Scientist: What surface does this nanobody cover on its target, the TonB C-terminal domain-containing protein from Xanthomonadaceae?

Colleague: A patch of loops and strands, where acidic side chains and an arginine lie among methionine, proline and leucine. Everything I say about structure or binding is predicted by a model, with no laboratory measurement behind it.

Scientist: The target sequence is MNTMRASGRGVLLTAAALLAACATPPTVEPLPAPRHGDVGASLRAPSSDTPRMALARHERFVYPTLEAPVAMPPYPAALLPERLAPVDVCVDVVVGADGDVGAVTEREDADCARAPDGLHAAFVEPTHDAIRAWRYMPALRCTAPLEYAGDDPCSADGVVETAVPVRLSYAIRFSQRDGTPQVERGD

The starting nanobody is QVQLVESGGGLVQAGGSLRLSCAASGSIFRPAYMGWYRQAPGKQREVVATSNNRGRTNYADSVKGRFTISRDNDKNTVDLQMNNLKPEDTADYYCRALVRVSSDEYVFYWGQGTQVTVSS

Here is the predicted structure of the unmutated complex.
Amino acid sequence: MNTMRASGRGVLLTAAALLAACATPPTVEPLPAPRHGDVGASLRAPSSDTPRMALARHERFVYPTLEAPVAMPPYPAALLPERLAPVDVCVDVVVGADGDVGAVTEREDADCARAPDGLHAAFVEPTHDAIRAWRYMPALRCTAPLEYAGDDPCSADGVVETAVPVRLSYAIRFSQRDGTPQVERGD
Amino acid sequence: QVQLVESGGGLVQAGGSLRLSCAASGSIFRPAYMGWYRQAPGKQREVVATSNNRGRTNYADSVKGRFTISRDNDKNTVDLQMNNLKPEDTADYYCRALVRVSSDEYVFYWGQGTQVTVSS
């Protein structure tokens, strides 16, 4: 490594070659930092057209739980040179009663920052592909017996736990920065 | 009517192994999930390991690397191989399955439980 053409260095197992004792290696001009894509997800408030589940006194709703491992969509590498501001792909996701993802539908909300014309589809397709592979412990409706007097129907003896489909709204945010990518999730 | 029956519990020395088995009967369809939960005396029931009908598995952090869940979809069984057992693994172990009961309805069922005691 370090030597012949430049600056070796001792690095543990790795790095083959280089340095140290205050040698004067050739002057190395800084290279531009590489850019990295960063992709995160956050739950959004449901739209006004989302049905609400009516619950009786002895019932409780439990939100679905997204199960690890969760693969996020990749930032489109070909678009990193464009230096885009953050892009949101806002989607409604139907989680079935079996825990599988069903329909994934893009929504255009005013607070969802779209990519410039002609580029947005490059974010939408990876988003749909990634989310279709997600798996959930499904949403539940817990129904306690009528005589149950406690505070948590899901803890009642004799509870019936019915899995139910649910529609969740997400914003999937694609952003860029220099240095190591950072993934942020909000579900 | 769906029933879940556990077997394989018992007394074992620390560092030992047990294999739990659970069979789901009375269901025409493969359960969407099968899994193992446990409850130690005086504690809340907690998840140990789950397996869905597509081969994805999940484990509690306290058992990763020691326990292995496996399913036989033809027999509707789920097993839990428990290795390197510790006294804190002592609990009642319950099988749980998510079963389709109609075209649009899925219900969780629980087994009756099997006791595992790990002595030091």

Numbering runs sequentially along each chain, without an antibody scheme. Each variant is compared with the current lead, initially this starting design. What does R96D do? The binder's R96, in CDR3, forms a salt bridge with target E161.

Colleague: It ranks lower, and the model cannot place the binder confidently. Aspartate puts a negative charge where a positive one met E161, probably turning attraction into repulsion.

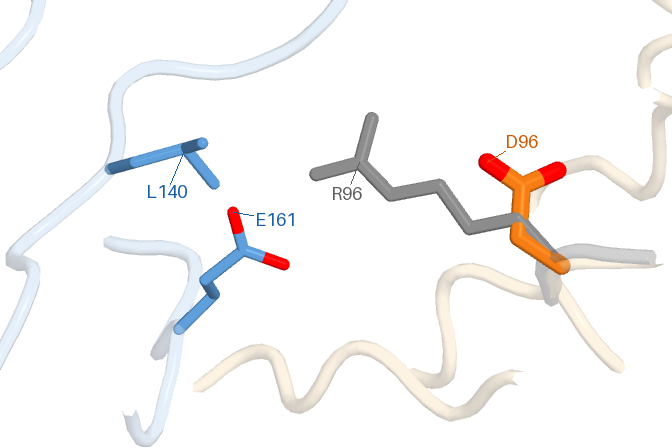
R96D on the lead's pose near target L140 and E161, with the old side chain gray, the new one orange and target residues blue. In every panel, a dashed line is a polar contact in that particular model; a bond that most other predictions lack is treated as absent in the text.

Scientist: What about R54G/F108I? In CDR2, R54 pairs with target D100 but sits near the like charge of target R135. In CDR3, F108 rests against target M137 and L140, and its backbone hydrogen-bonds to that of E161.

Colleague: The pair scores below the lead, with no reliable pose. Glycine gives up the salt bridge and isoleucine lacks the broad aromatic face, so either could be responsible.

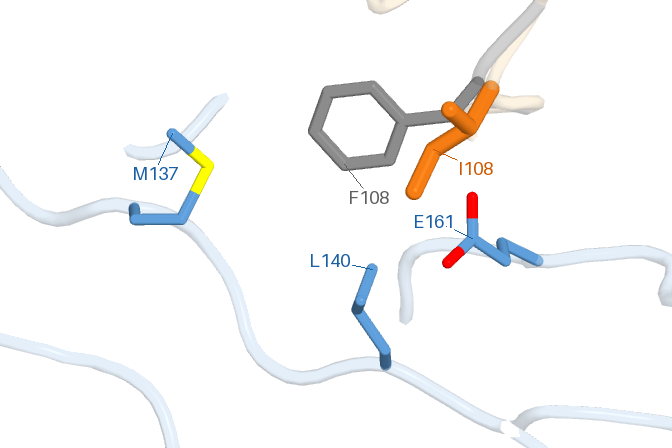
F108I on the lead's pose, with target M137, L140 and E161.

Scientist: And R96K/F108H, at the salt bridge to target E161 and the ring against target M137 and L140?

Colleague: That is expected to hurt, and the placement is uncertain. A charge and a ring both survive, but lysine is shorter than arginine and histidine more polar than phenylalanine. Either difference might matter.

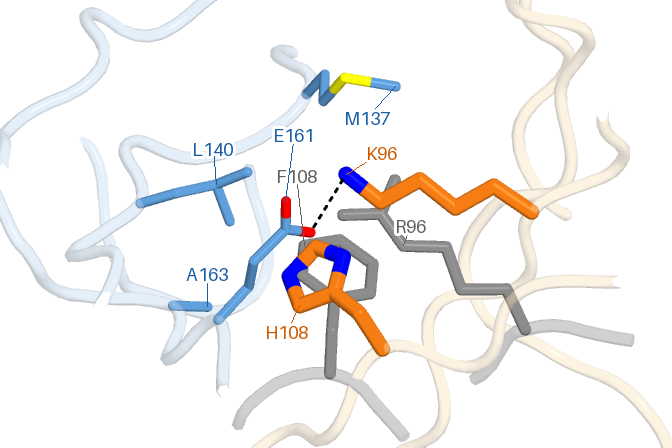
F108H and R96K, with target M137, L140, E161 and A163.

Scientist: Take R54Y/L98I. R54 is the partner of target D100, and L98, in CDR3, lies against target D98 and P138.

Colleague: This variant ranks lower and has no dependable pose. Isoleucine branches closer to the backbone than leucine and may fit less well, but I cannot separate that from the tyrosine's effect.

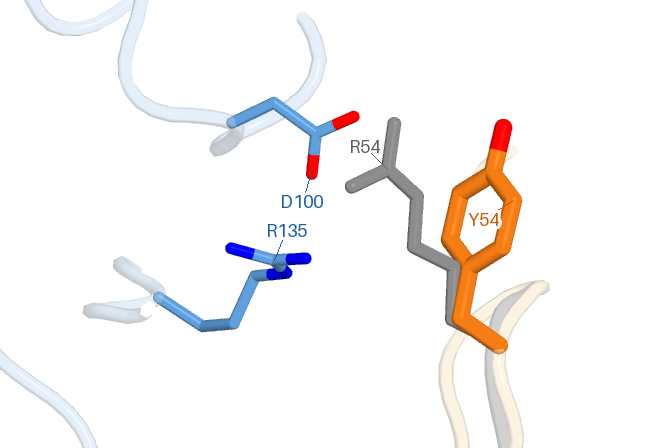
R54Y on the lead's pose, with target D100 and R135.

Scientist: How does R56T/L98Y fare? R56, in CDR2, leans on target R135, while L98 touches target D98 and P138.

Colleague: It scores below the lead, again without a trustworthy placement. Tyrosine may be too bulky for the leucine's space, though the threonine could also contribute.

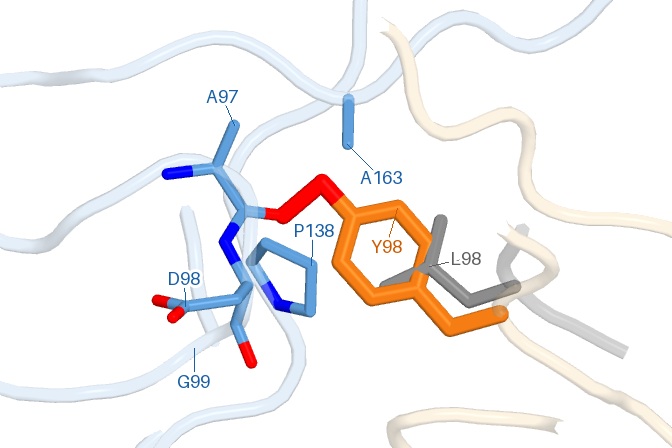
L98Y, with target A97, D98, G99, P138 and A163.

Scientist: Consider R54L/Y106S. Besides the arginine facing target D100, this changes a CDR3 tyrosine that covers target A97 and D98 and makes a backbone hydrogen bond with A163.

Colleague: Together the swaps are expected to hurt, and the pose is unresolved. Serine could keep a backbone bond but cannot cover what the ring does. Leucine also drops a salt bridge, so the cause is ambiguous.

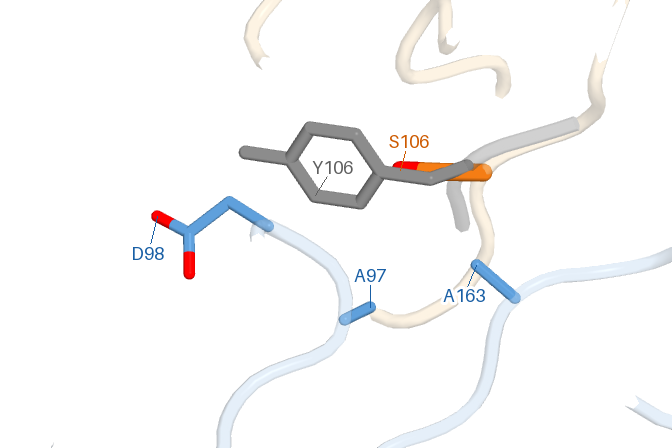
Y106S, with target A97, D98 and A163.

Scientist: What about R56V alone, replacing the arginine that lies against target R135?

Colleague: It ranks about level with the lead, which stays. The pose is uncertain, so I cannot describe new contacts, but the tie suggests this arginine adds little overall.

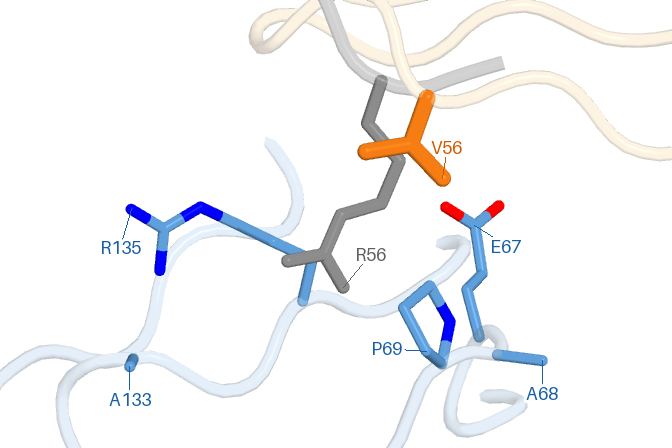
R56V, with target E67, A68, P69, A133 and R135.

Scientist: And Y33I/R54Y? Y33, in CDR1, touches target E67 and M137 and hydrogen-bonds to E67 and the backbone of Y136. R54 sits between target D100 and R135.

Colleague: This ranks higher and becomes the current lead. I33 only grazes target D98, Y136, M137 and P138, and Y54 just reaches D100, so stronger contacts do not explain it. A smaller residue at 33 may let the binder settle, while tyrosine removes a positive charge near R135. R54Y also appeared in a lower-ranked pair, so neither swap earns the credit alone.

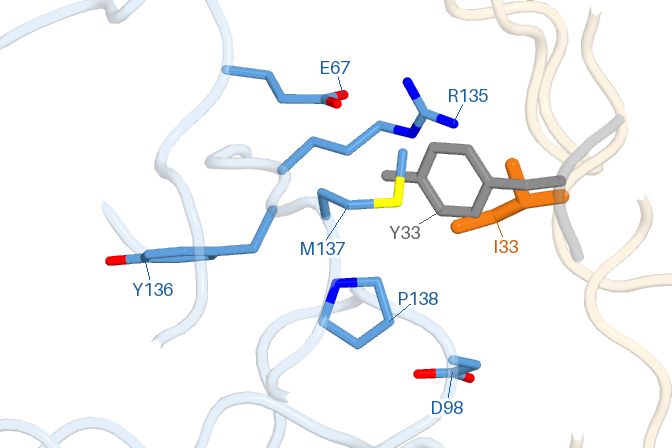
Y33I, with target E67, D98, R135, Y136, M137 and P138.

Scientist: On that new lead, what does R96N do to the position that bridges to target E161?

Colleague: It scores far below the lead, and no convincing pose emerges. Asparagine is short and neutral, which suggests that simply losing the arginine's reach and charge is costly, even without repulsion.

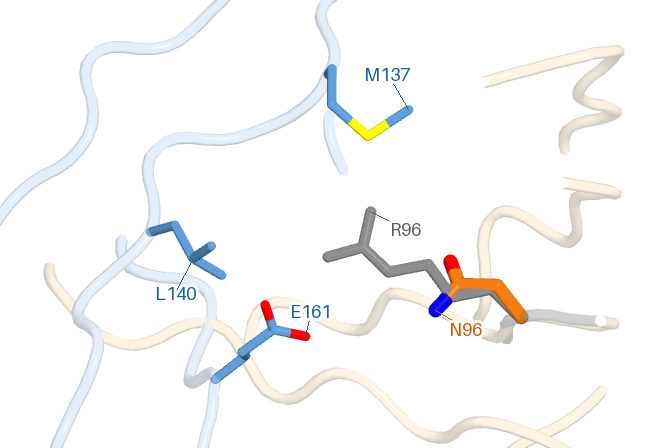
R96N on the lead's pose, with target M137, L140 and E161.

Scientist: What about A32P/R56N? A32, in CDR1, touches target D98. R56 now hydrogen-bonds to the target backbone at P69 and A133 and still leans on R135.

Colleague: The pair is expected to help, and both swaps carry forward. P32 keeps the D98 contact, and N56 rests against P69 and R135. Binder I33 now sits against target P138 and binder Y54 against D100, while binder F108 loses touch with P138. Proline may stiffen CDR1, and asparagine removes another positive charge near R135, but their contributions are not separated.

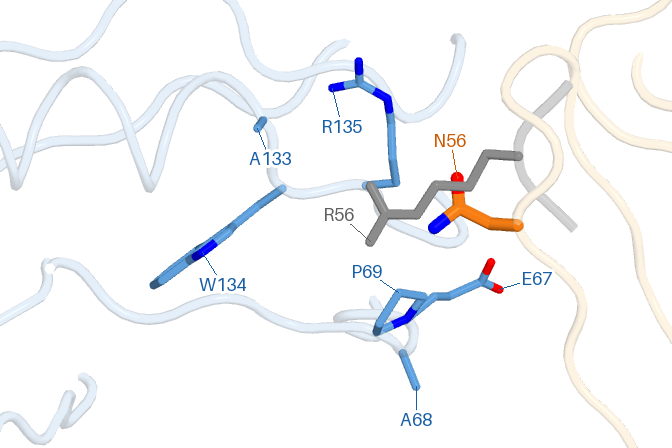
R56N, with target E67, A68, P69, A133, W134 and R135.

Scientist: How about E105L? That CDR3 glutamate only brushes target T162.

Colleague: It scores above the lead and replaces it. Leucine is just as lightly engaged with T162, and binder N58 loses its contact with target E67, so the contacts offer no explanation. Shedding a negative charge near a patch that includes target D98 and E161 may help.

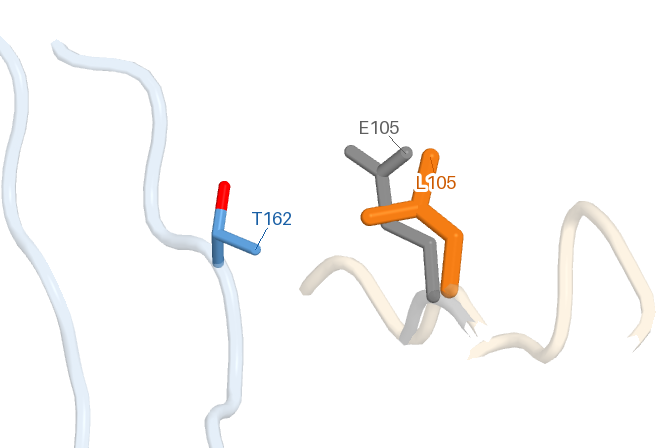
E105L, with target T162.

Scientist: And T57N, at a CDR2 threonine that just skims target A68?

Colleague: It is expected to make little difference, so the lead keeps its threonine. N57 has no consistent target contact. Binder N58 gains a hydrogen bond to the backbone of A68, while binder N56 loses its own bond there and its contact with target R135. Those changes may roughly cancel.

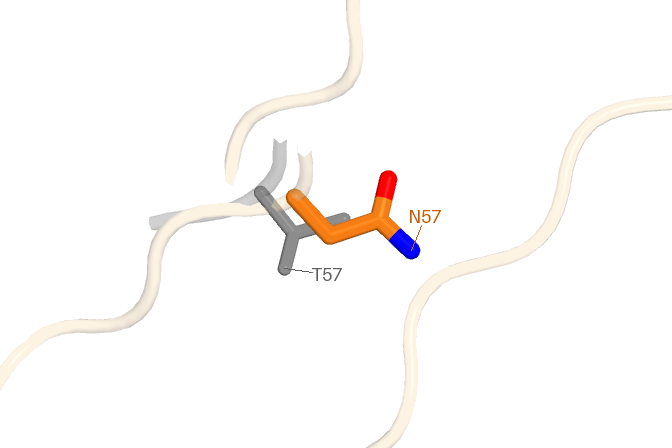
T57N, with no target residue close enough to be drawn.

Scientist: What does R96D do in this background, where R96 still pairs with target E161?

Colleague: It ranks far lower, leaving the binder's position unclear. The swaps accumulated elsewhere do not appear to compensate for setting one acid opposite another.

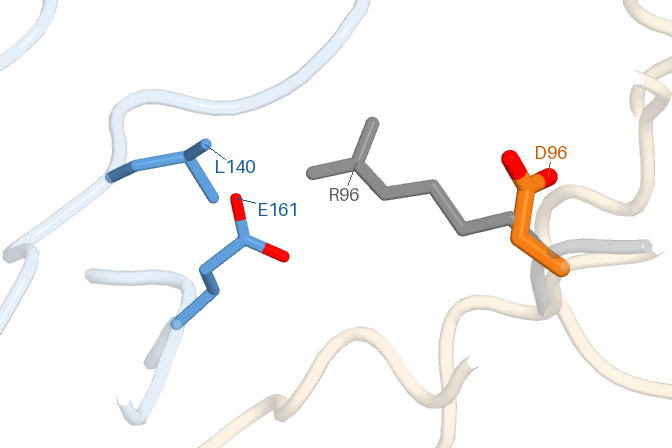
R96D on the lead's pose, with target L140 and E161.

Scientist: Take T57F/L105F. Both old residues make only glancing contact, T57 with target A68 and L105 with target T162.

Colleague: The variant scores far below the lead. The binder shifts, F105 meets target F61 and Y63, and F57 finds no steady partner. Binder Y54 loses both its packing and its hydrogen bond with target D100. Added aromatic bulk may favor a poorer placement, though I cannot say which ring drives it.

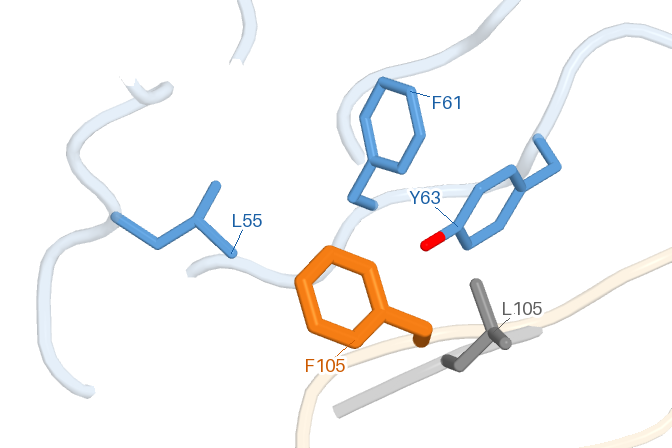
L105F, with the old binder laid onto the new pose and target L55, F61 and Y63 drawn.

Scientist: What about F108M alone? The ring lies on target M137 and L140, with the backbone bonded to E161.

Colleague: That is expected to hurt a great deal. The pose moves, and M108 touches target V62 and L140, without the M137 contact or the backbone bond. Binder I33 also leaves target P138. A flexible hydrophobic chain seems unable to seat CDR3 as the flat ring does, which fits the lower-ranked pairs containing isoleucine or histidine here.

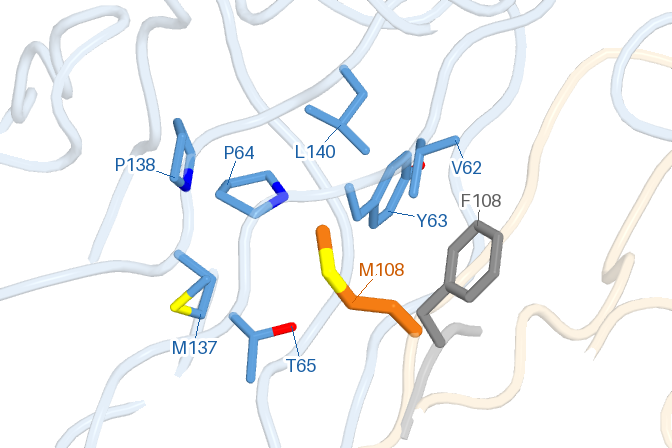
F108M, with the old binder laid onto the new pose and target V62, Y63, P64, T65, M137, P138 and L140 drawn.

Scientist: And T57I/R96V, changing the light touch on target A68 and the salt bridge to target E161?

Colleague: It falls far below the lead in score, with no settled pose. Valine cannot pair with E161, and single swaps at 96 make that the likelier cause, although T57I is not tested alone.

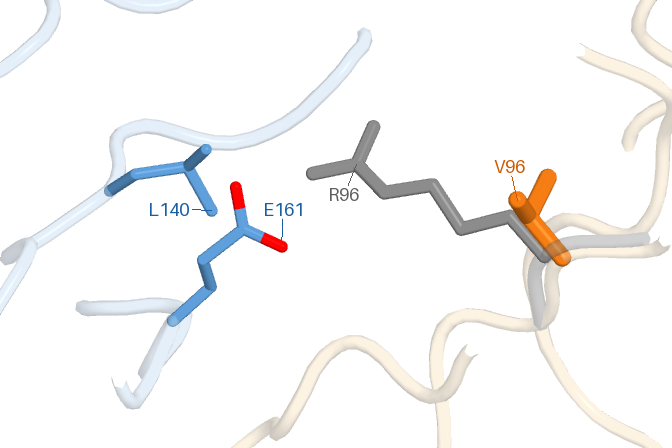
R96V on the lead's pose, with target L140 and E161.

Scientist: How does P32V/Y106V do? P32 touches target D98, while Y106 covers target A97 and D98 and bonds to the backbone of A163.

Colleague: It ranks much lower, and the model cannot say with confidence where it sits. The valines remove both proline's rigidity and tyrosine's broad surface, and either loss could be to blame.

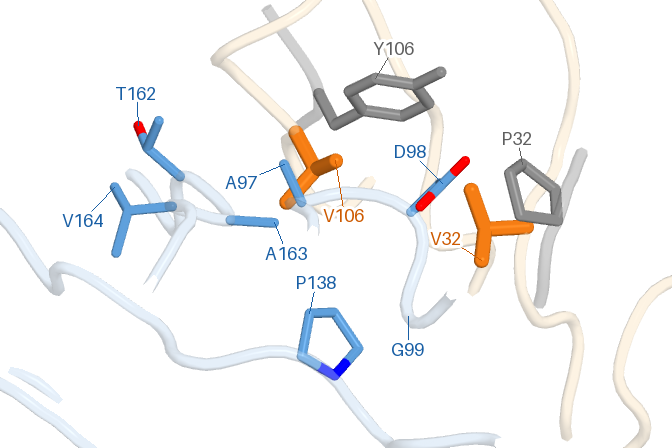
Y106V and P32V on the lead's pose, with target A97, D98, G99, P138, T162, A163 and V164.

Scientist: Which design comes out best overall?

Colleague: The one carrying A32P/Y33I/R54Y/R56N/E105L. It ranks far higher than the start, and its predicted interface is confident.

Its sequence is QVQLVESGGGLVQAGGSLRLSCAASGSIFRPPIMGWYRQAPGKQREVVATSNNYGNTNYADSVKGRFTISRDNDKNTVDLQMNNLKPEDTADYYCRALVRVSSDLYVFYWGQGTQVTVSS

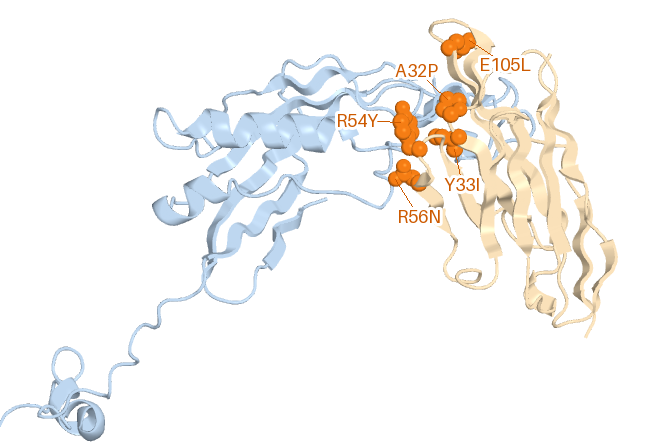
The final complex, with the target pale blue, the binder pale orange and side chains that differ from the start shown as orange spheres.

Scientist: So what does this target want from a binder?

Colleague: Most clearly, the predictions favor arginine at binder 96 for target E161, and phenylalanine at 108 for target M137 and L140. The backbones of binder F108 and Y106 bond to the target strand at E161 and A163, and framework W110 also hydrogen-bonds to E161. Binder Y106 and L98 cover the target loop around D98, though the case for keeping them rests on paired swaps.

Around that core, the favored design has compact residues in CDR1, with P32 against target D98 and I33 against M137 and P138, beside binder T50 on M137. In CDR2 it has neutral, polar side chains next to target R135, with Y54 hydrogen-bonding to D100 and N56 to the backbone of A68. These CDR1 and CDR2 swaps are supported only in pairs. At binder 105, leucine is preferred to glutamate.

The predictions argue against an acidic or short neutral residue at 96, against giving up the phenylalanine at 108, and against adding aromatic rings at 57 and 105 together.